A binder to this site on a salivary secreted peptide from Ditrysia faces mixed chemistry. The target's strands carry aliphatic and aromatic side chains alongside lysines, and the adjoining loops hold charges of both signs. The problem is to cover nonpolar surface without leaving polar groups stripped of water and unpartnered.

Target sequence: MRAFTVLLIACLLSACSAQSHDLSLGQLTYRDIVLYKINEYKYGFPFIVRTSEIEYPEPGQQNFAYISAIYVKDHYTDGNGGYPIVKSGGVGQKFVKLKLKSQRGHGFNFTVTIYGKY

Starting nanobody (VHH) sequence: QVQLVESGGALVQPGGSLRLSCAASGFTFDNAVMRWYRQAPGKEREWVAGIFLEIGKTSYEDSVKGRFTISRDDARNTVYLQMNSLKPEDTAVYYCAALVWNRSLPGGVRLYWGQGTQVTVSS

All structures and effects here are computed, and none has been confirmed by experiment. Residues are numbered sequentially along each chain, without an antibody numbering scheme. Each variant is made from, and compared with, the best design so far, called the incumbent.

The first variant carries S104G in CDR3. The starting design cannot be placed reliably on the target, so S104 has no assignable partners. The swap is predicted to be deleterious. The variant's placement is also uncertain, and although glycine may loosen the loop, no contact explains the result.

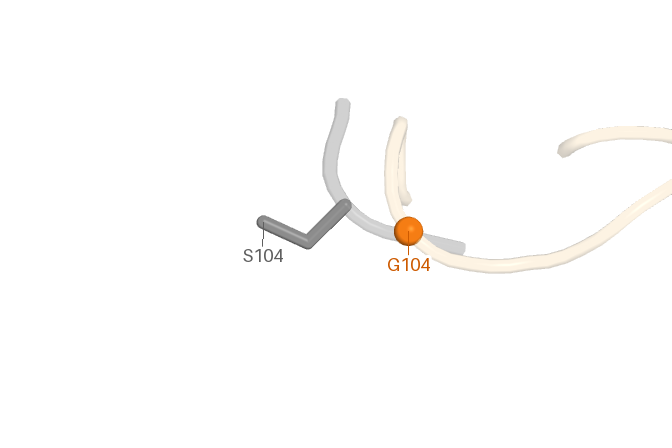
Binder swap S104G, with the old side chain gray and the new residue orange; target residues, blue in close-ups, are too distant to be drawn here. Each close-up shows one of several predicted models, with close polar atoms joined by dashes; a bond that most other predictions lack is treated as absent in the text.

F52N/K57F exchanges a ring for a small amide and a charge for a ring, at CDR2 positions whose partners are undefined. This variant is expected to be a weaker binder than the start. It has no dependable pose, and the effects of the swaps cannot be separated.

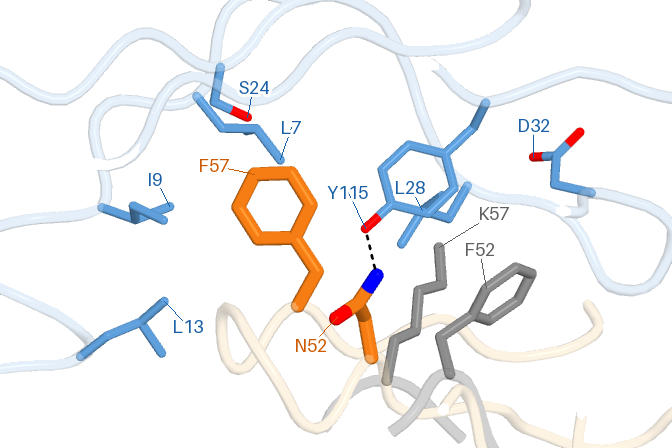
Binder swaps F52N/K57F, with target residues including L28, D32 and Y115.

E54I/W101R replaces a CDR2 acid and a large CDR3 aromatic, again without established contacts. The pair is predicted to be deleterious. It makes the binder more positive, but with the binding geometry unresolved, the cause remains open.

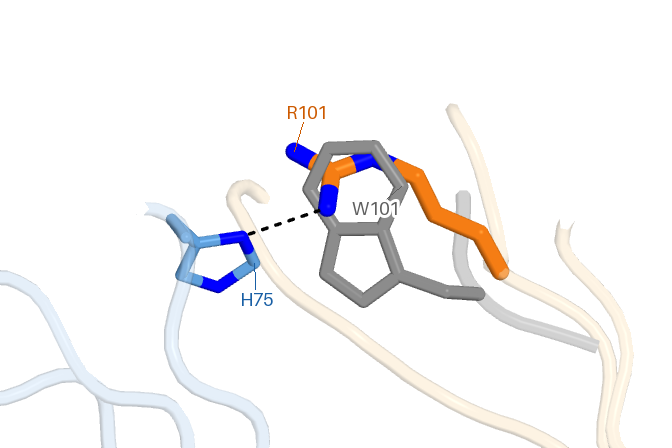
Binder swap W101R near target H75, with the old binder laid onto the new pose.

F52Y/R103Q adds a hydroxyl to the CDR2 ring and removes a CDR3 charge; neither original residue has a known partner at this stage. A weaker binder is expected. No trustworthy interface emerges to explain why, and the start remains the incumbent.

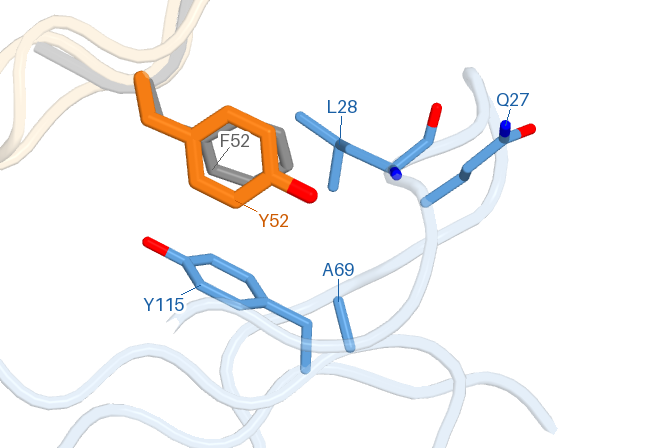
Binder swap F52Y with target Q27, L28, A69 and Y115, the old binder laid onto the new pose.

N31D/W101Y turns a CDR1 amide into an acid and the CDR3 tryptophan into a smaller aromatic, at positions with no defined contacts. The combination is predicted to be strongly beneficial and becomes the incumbent. The binder now adopts a well-defined pose. Its D31 lies against target K37 and forms a salt bridge with it, while its Y101 rests along target V34, L35, Y36 and K37 and hydrogen-bonds to the K37 backbone. A charge pair beside a ring fitted to the strand plausibly anchors the complex, though neither swap can be credited alone.

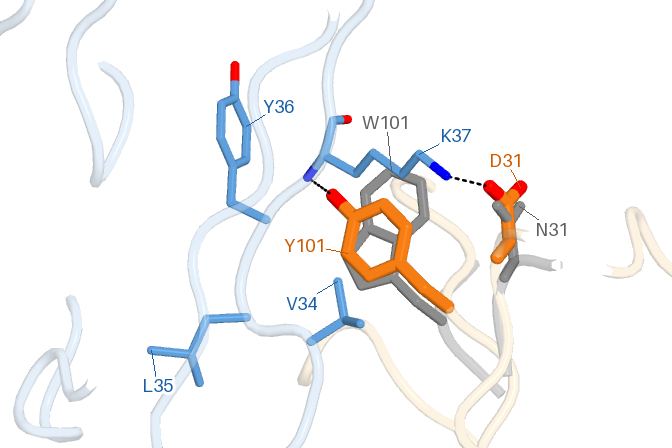
Binder swaps N31D/W101Y with target V34, L35, Y36 and K37.

R35K/Y101A alters that tyrosine together with R35 of CDR1, which hydrogen-bonds to the backbone of target Y30 and D32. The variant is expected to be a much weaker binder. Its position on the target becomes uncertain. Alanine offers little surface to the strand, and lysine cannot reproduce arginine's planar array of hydrogen-bond donors, so either loss could be responsible.

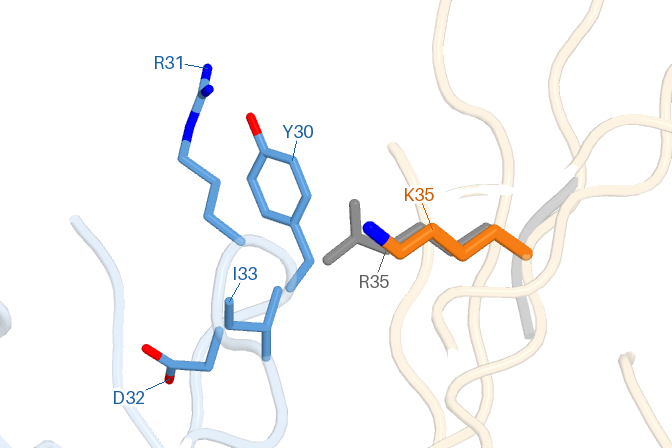
Binder swap R35K with target Y30, R31, D32 and I33, the variant laid onto the earlier design's pose.

L99F/L111P changes two CDR3 leucines: L99 only grazes target I33, and L111 has no persistent partner. This pair is predicted to be beneficial and is carried forward. Binder F99 and V33 now both press against target I33, and binder R35 gains packing and a backbone hydrogen bond with target R31, while P111 stays unengaged. In exchange, binder I55 leaves target L28 and Y101 loses its hydrogen bond. Fuller burial of I33 may outweigh these losses, although proline could also contribute by shaping the loop.

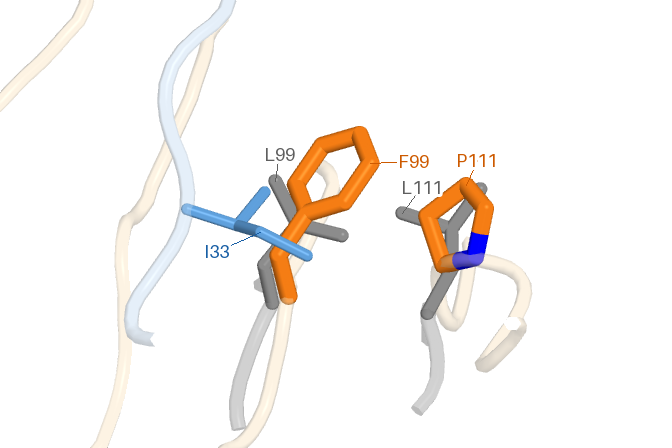
Binder swaps L99F/L111P with target I33.

Y101V puts a short, branched side chain in place of the ring that spans target V34 through K37. The predicted effect is strongly deleterious. Valine keeps V34 and L35 but reaches neither Y36 nor K37. Elsewhere, binder E54 gains a hydrogen bond to target T113, and binder I55 parts from target Y115. This single swap suggests that hydrophobicity is insufficient at position 101 without tyrosine's reach along the strand.

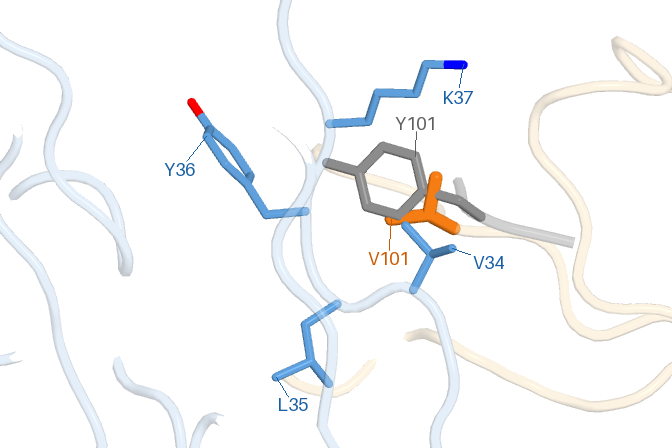
Binder swap Y101V with target V34, L35, Y36 and K37.

F52R replaces the CDR2 phenylalanine that sits against target L28, D32 and Y115. A much weaker binder is expected, and the complex no longer has a reliable geometry. Arginine might in principle pair with D32, but the neighboring leucine and tyrosine probably suit a nonpolar ring better than a charge that is costly to desolvate.

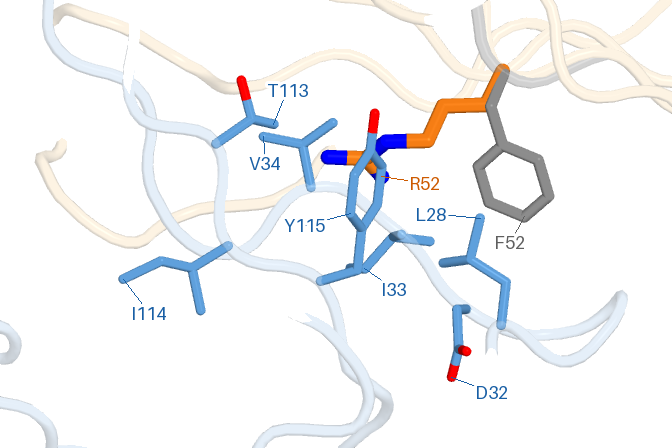
Binder swap F52R with target residues including L28, D32 and Y115, the variant laid onto the earlier design's pose.

R35L changes the arginine that hydrogen-bonds to the backbone of target Y30, R31 and D32 and leans on R31. The swap is predicted to be strongly deleterious. The binder cannot be positioned with confidence afterward. Leucine has no side-chain donors, which suggests that polar recognition of this loop's backbone is central to the interface.

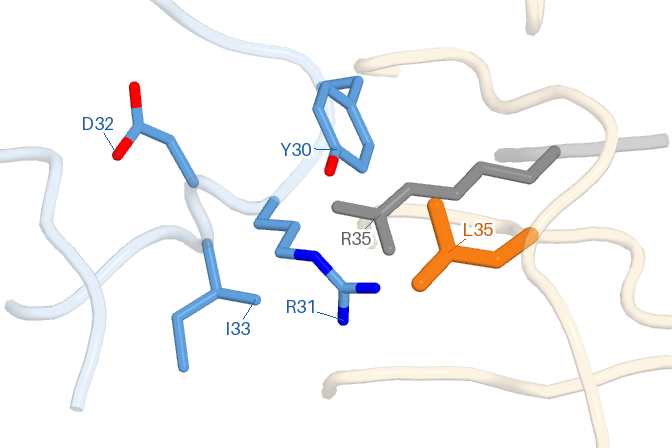
Binder swap R35L with target Y30, R31, D32 and I33.

P106A/G107E acts where CDR3 meets target Y118, which P106 brushes and G107 engages through a backbone hydrogen bond. The pair is predicted to be neutral, and the incumbent is retained. A106 makes no lasting contact, and E107 only skims Y118. Losing the hydrogen bond at so little cost suggests that this contact is peripheral.

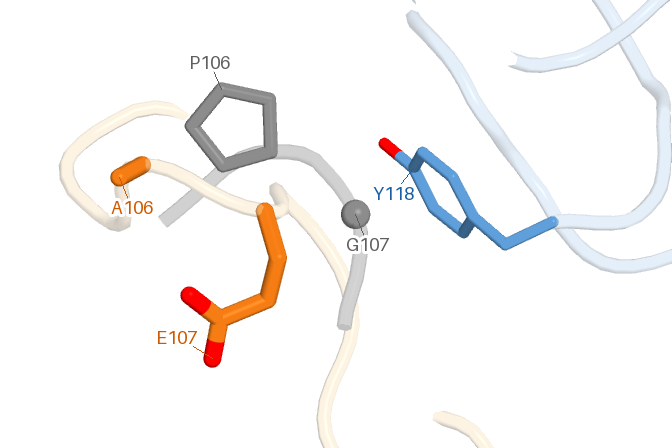
Binder swaps P106A/G107E with target Y118.

D31V/G107T replaces the acid paired with target K37 and the glycine bonded to target Y118. This variant is expected to be a much weaker binder. V31 touches K37 without balancing its charge, and T107 lightly meets target L35. Binder E54 and R103 gain hydrogen bonds with target T113 and Q61, respectively, and binder I55 shifts from target Y115 to L28. Because position 107 tolerates glutamate in the preceding variant, the lost salt bridge is the likelier cause, though a penalty specific to threonine is possible.

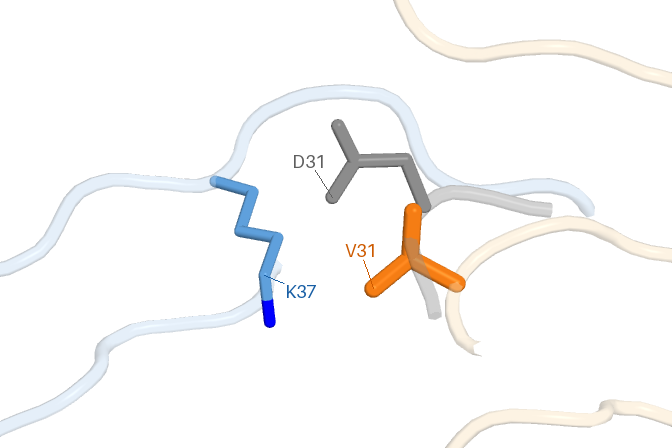
Binder swap D31V with target K37.

R103G removes the CDR3 side chain that forms a salt bridge with target E58. It is predicted to be deleterious. G103 has no consistent partner, and packing also lapses between binder V33 and target I33 and between binder I55 and target Y115. The missing charge pair, perhaps with added loop flexibility, seems to loosen the wider interface.

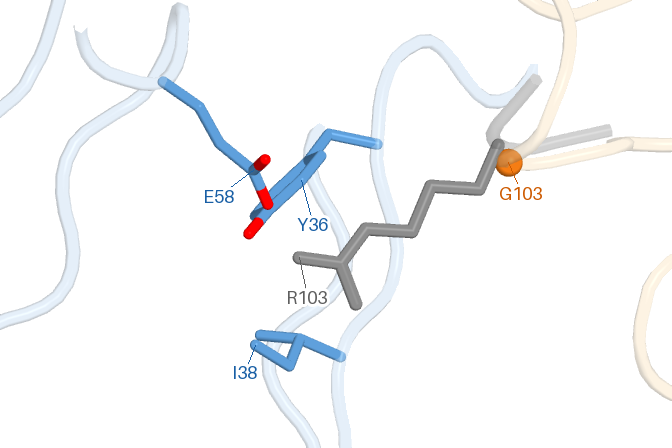
Binder swap R103G with target Y36, I38 and E58.

I55M/Y101E changes the CDR2 isoleucine resting on target Y71 and Y115, along with the tyrosine covering target V34 through K37. The expected result is a much weaker binder, for which no credible pose is found. A carboxylate is probably a poor substitute for a ring on this largely nonpolar stretch, consistent with Y101V, but methionine's share is unknown.

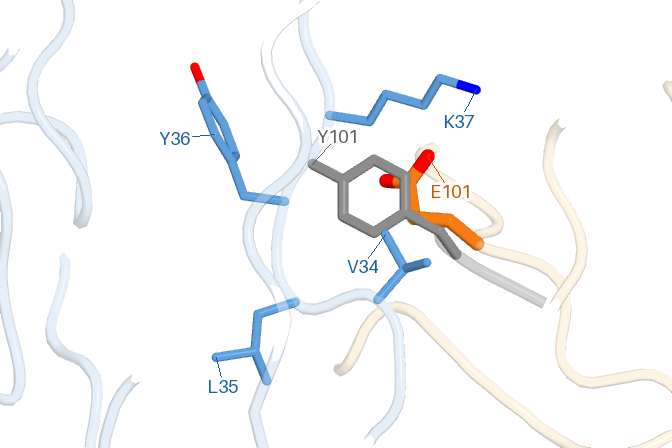
Binder swap Y101E with target V34, L35, Y36 and K37.

R103L/G108I introduces aliphatic side chains in place of the arginine paired with target E58 and a glycine in marginal contact with target Y118. These swaps are predicted to be deleterious. L103 merely grazes target K37, and I108 finds no regular partner. As with R103G, the salt bridge disappears, offering a common explanation, although the swap at 108 may add its own cost.

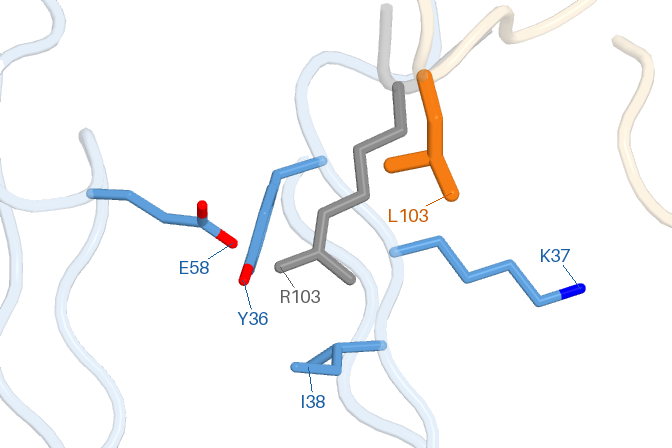
Binder swap R103L with target Y36, K37, I38 and E58.

L105R places a charge at a CDR3 position where leucine has no sustained contact with the target. The variant is expected to be a stronger binder and becomes the incumbent. R105 is likewise unengaged, so the contacts do not explain the gain. An exposed loop position may simply accommodate a polar residue better.

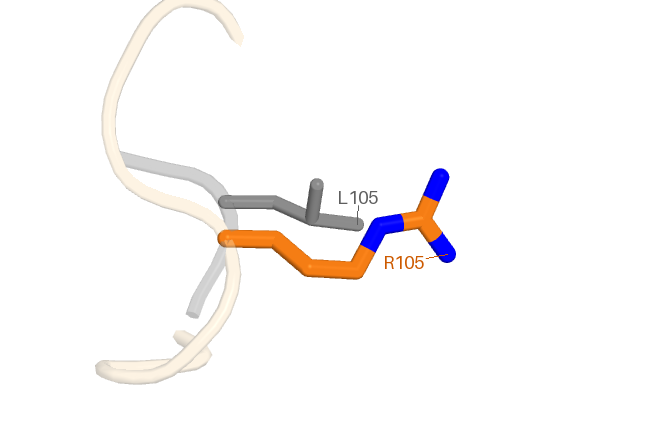
Binder swap L105R, with no target residue near enough to be drawn.

The best design overall carries N31D/L99F/W101Y/L105R/L111P. It has a confidently modelled interface and is expected to be a much stronger binder than the start.

Final sequence: QVQLVESGGALVQPGGSLRLSCAASGFTFDDAVMRWYRQAPGKEREWVAGIFLEIGKTSYEDSVKGRFTISRDDARNTVYLQMNSLKPEDTAVYYCAAFVYNRSRPGGVRPYWGQGTQVTVSS

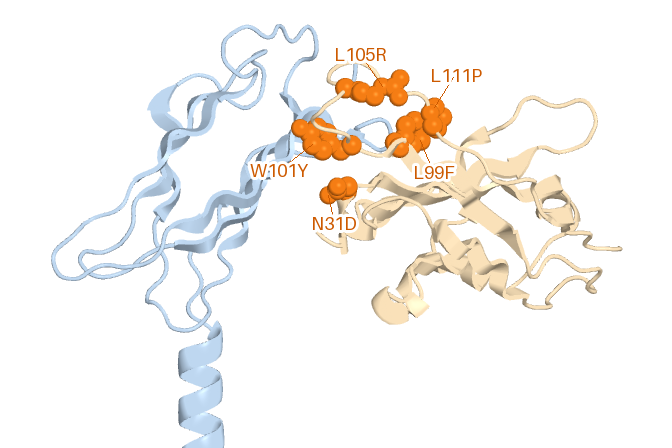
The whole final complex, with the target pale blue, the binder pale orange and side chains that differ from the start as orange spheres.

The predictions favor a binder that combines aromatic packing with specific polar partners. Single swaps give the clearest support to tyrosine at binder position 101 along target V34 through K37, phenylalanine at 52 against target L28, D32 and Y115, and arginine at 35 for the backbone of target Y30 through D32. Arginine at 103, opposite target E58, makes a smaller contribution. Paired swaps also point, less directly, to an acid at binder position 31 for target K37 and to phenylalanine at 99 over target I33. The modelled interface further includes binder W47 on target Y30 and binder I55 on target Y71 and Y115, though neither is tested alone.

The predictions disfavor replacing the rings at binder positions 52 and 101 with small or charged groups, and trading the charged residues at 31, 35 and 103 for aliphatic ones. They leave more freedom at 105 to 107 in CDR3, where arginine is preferred to leucine at 105 and P106A/G107E is tolerated.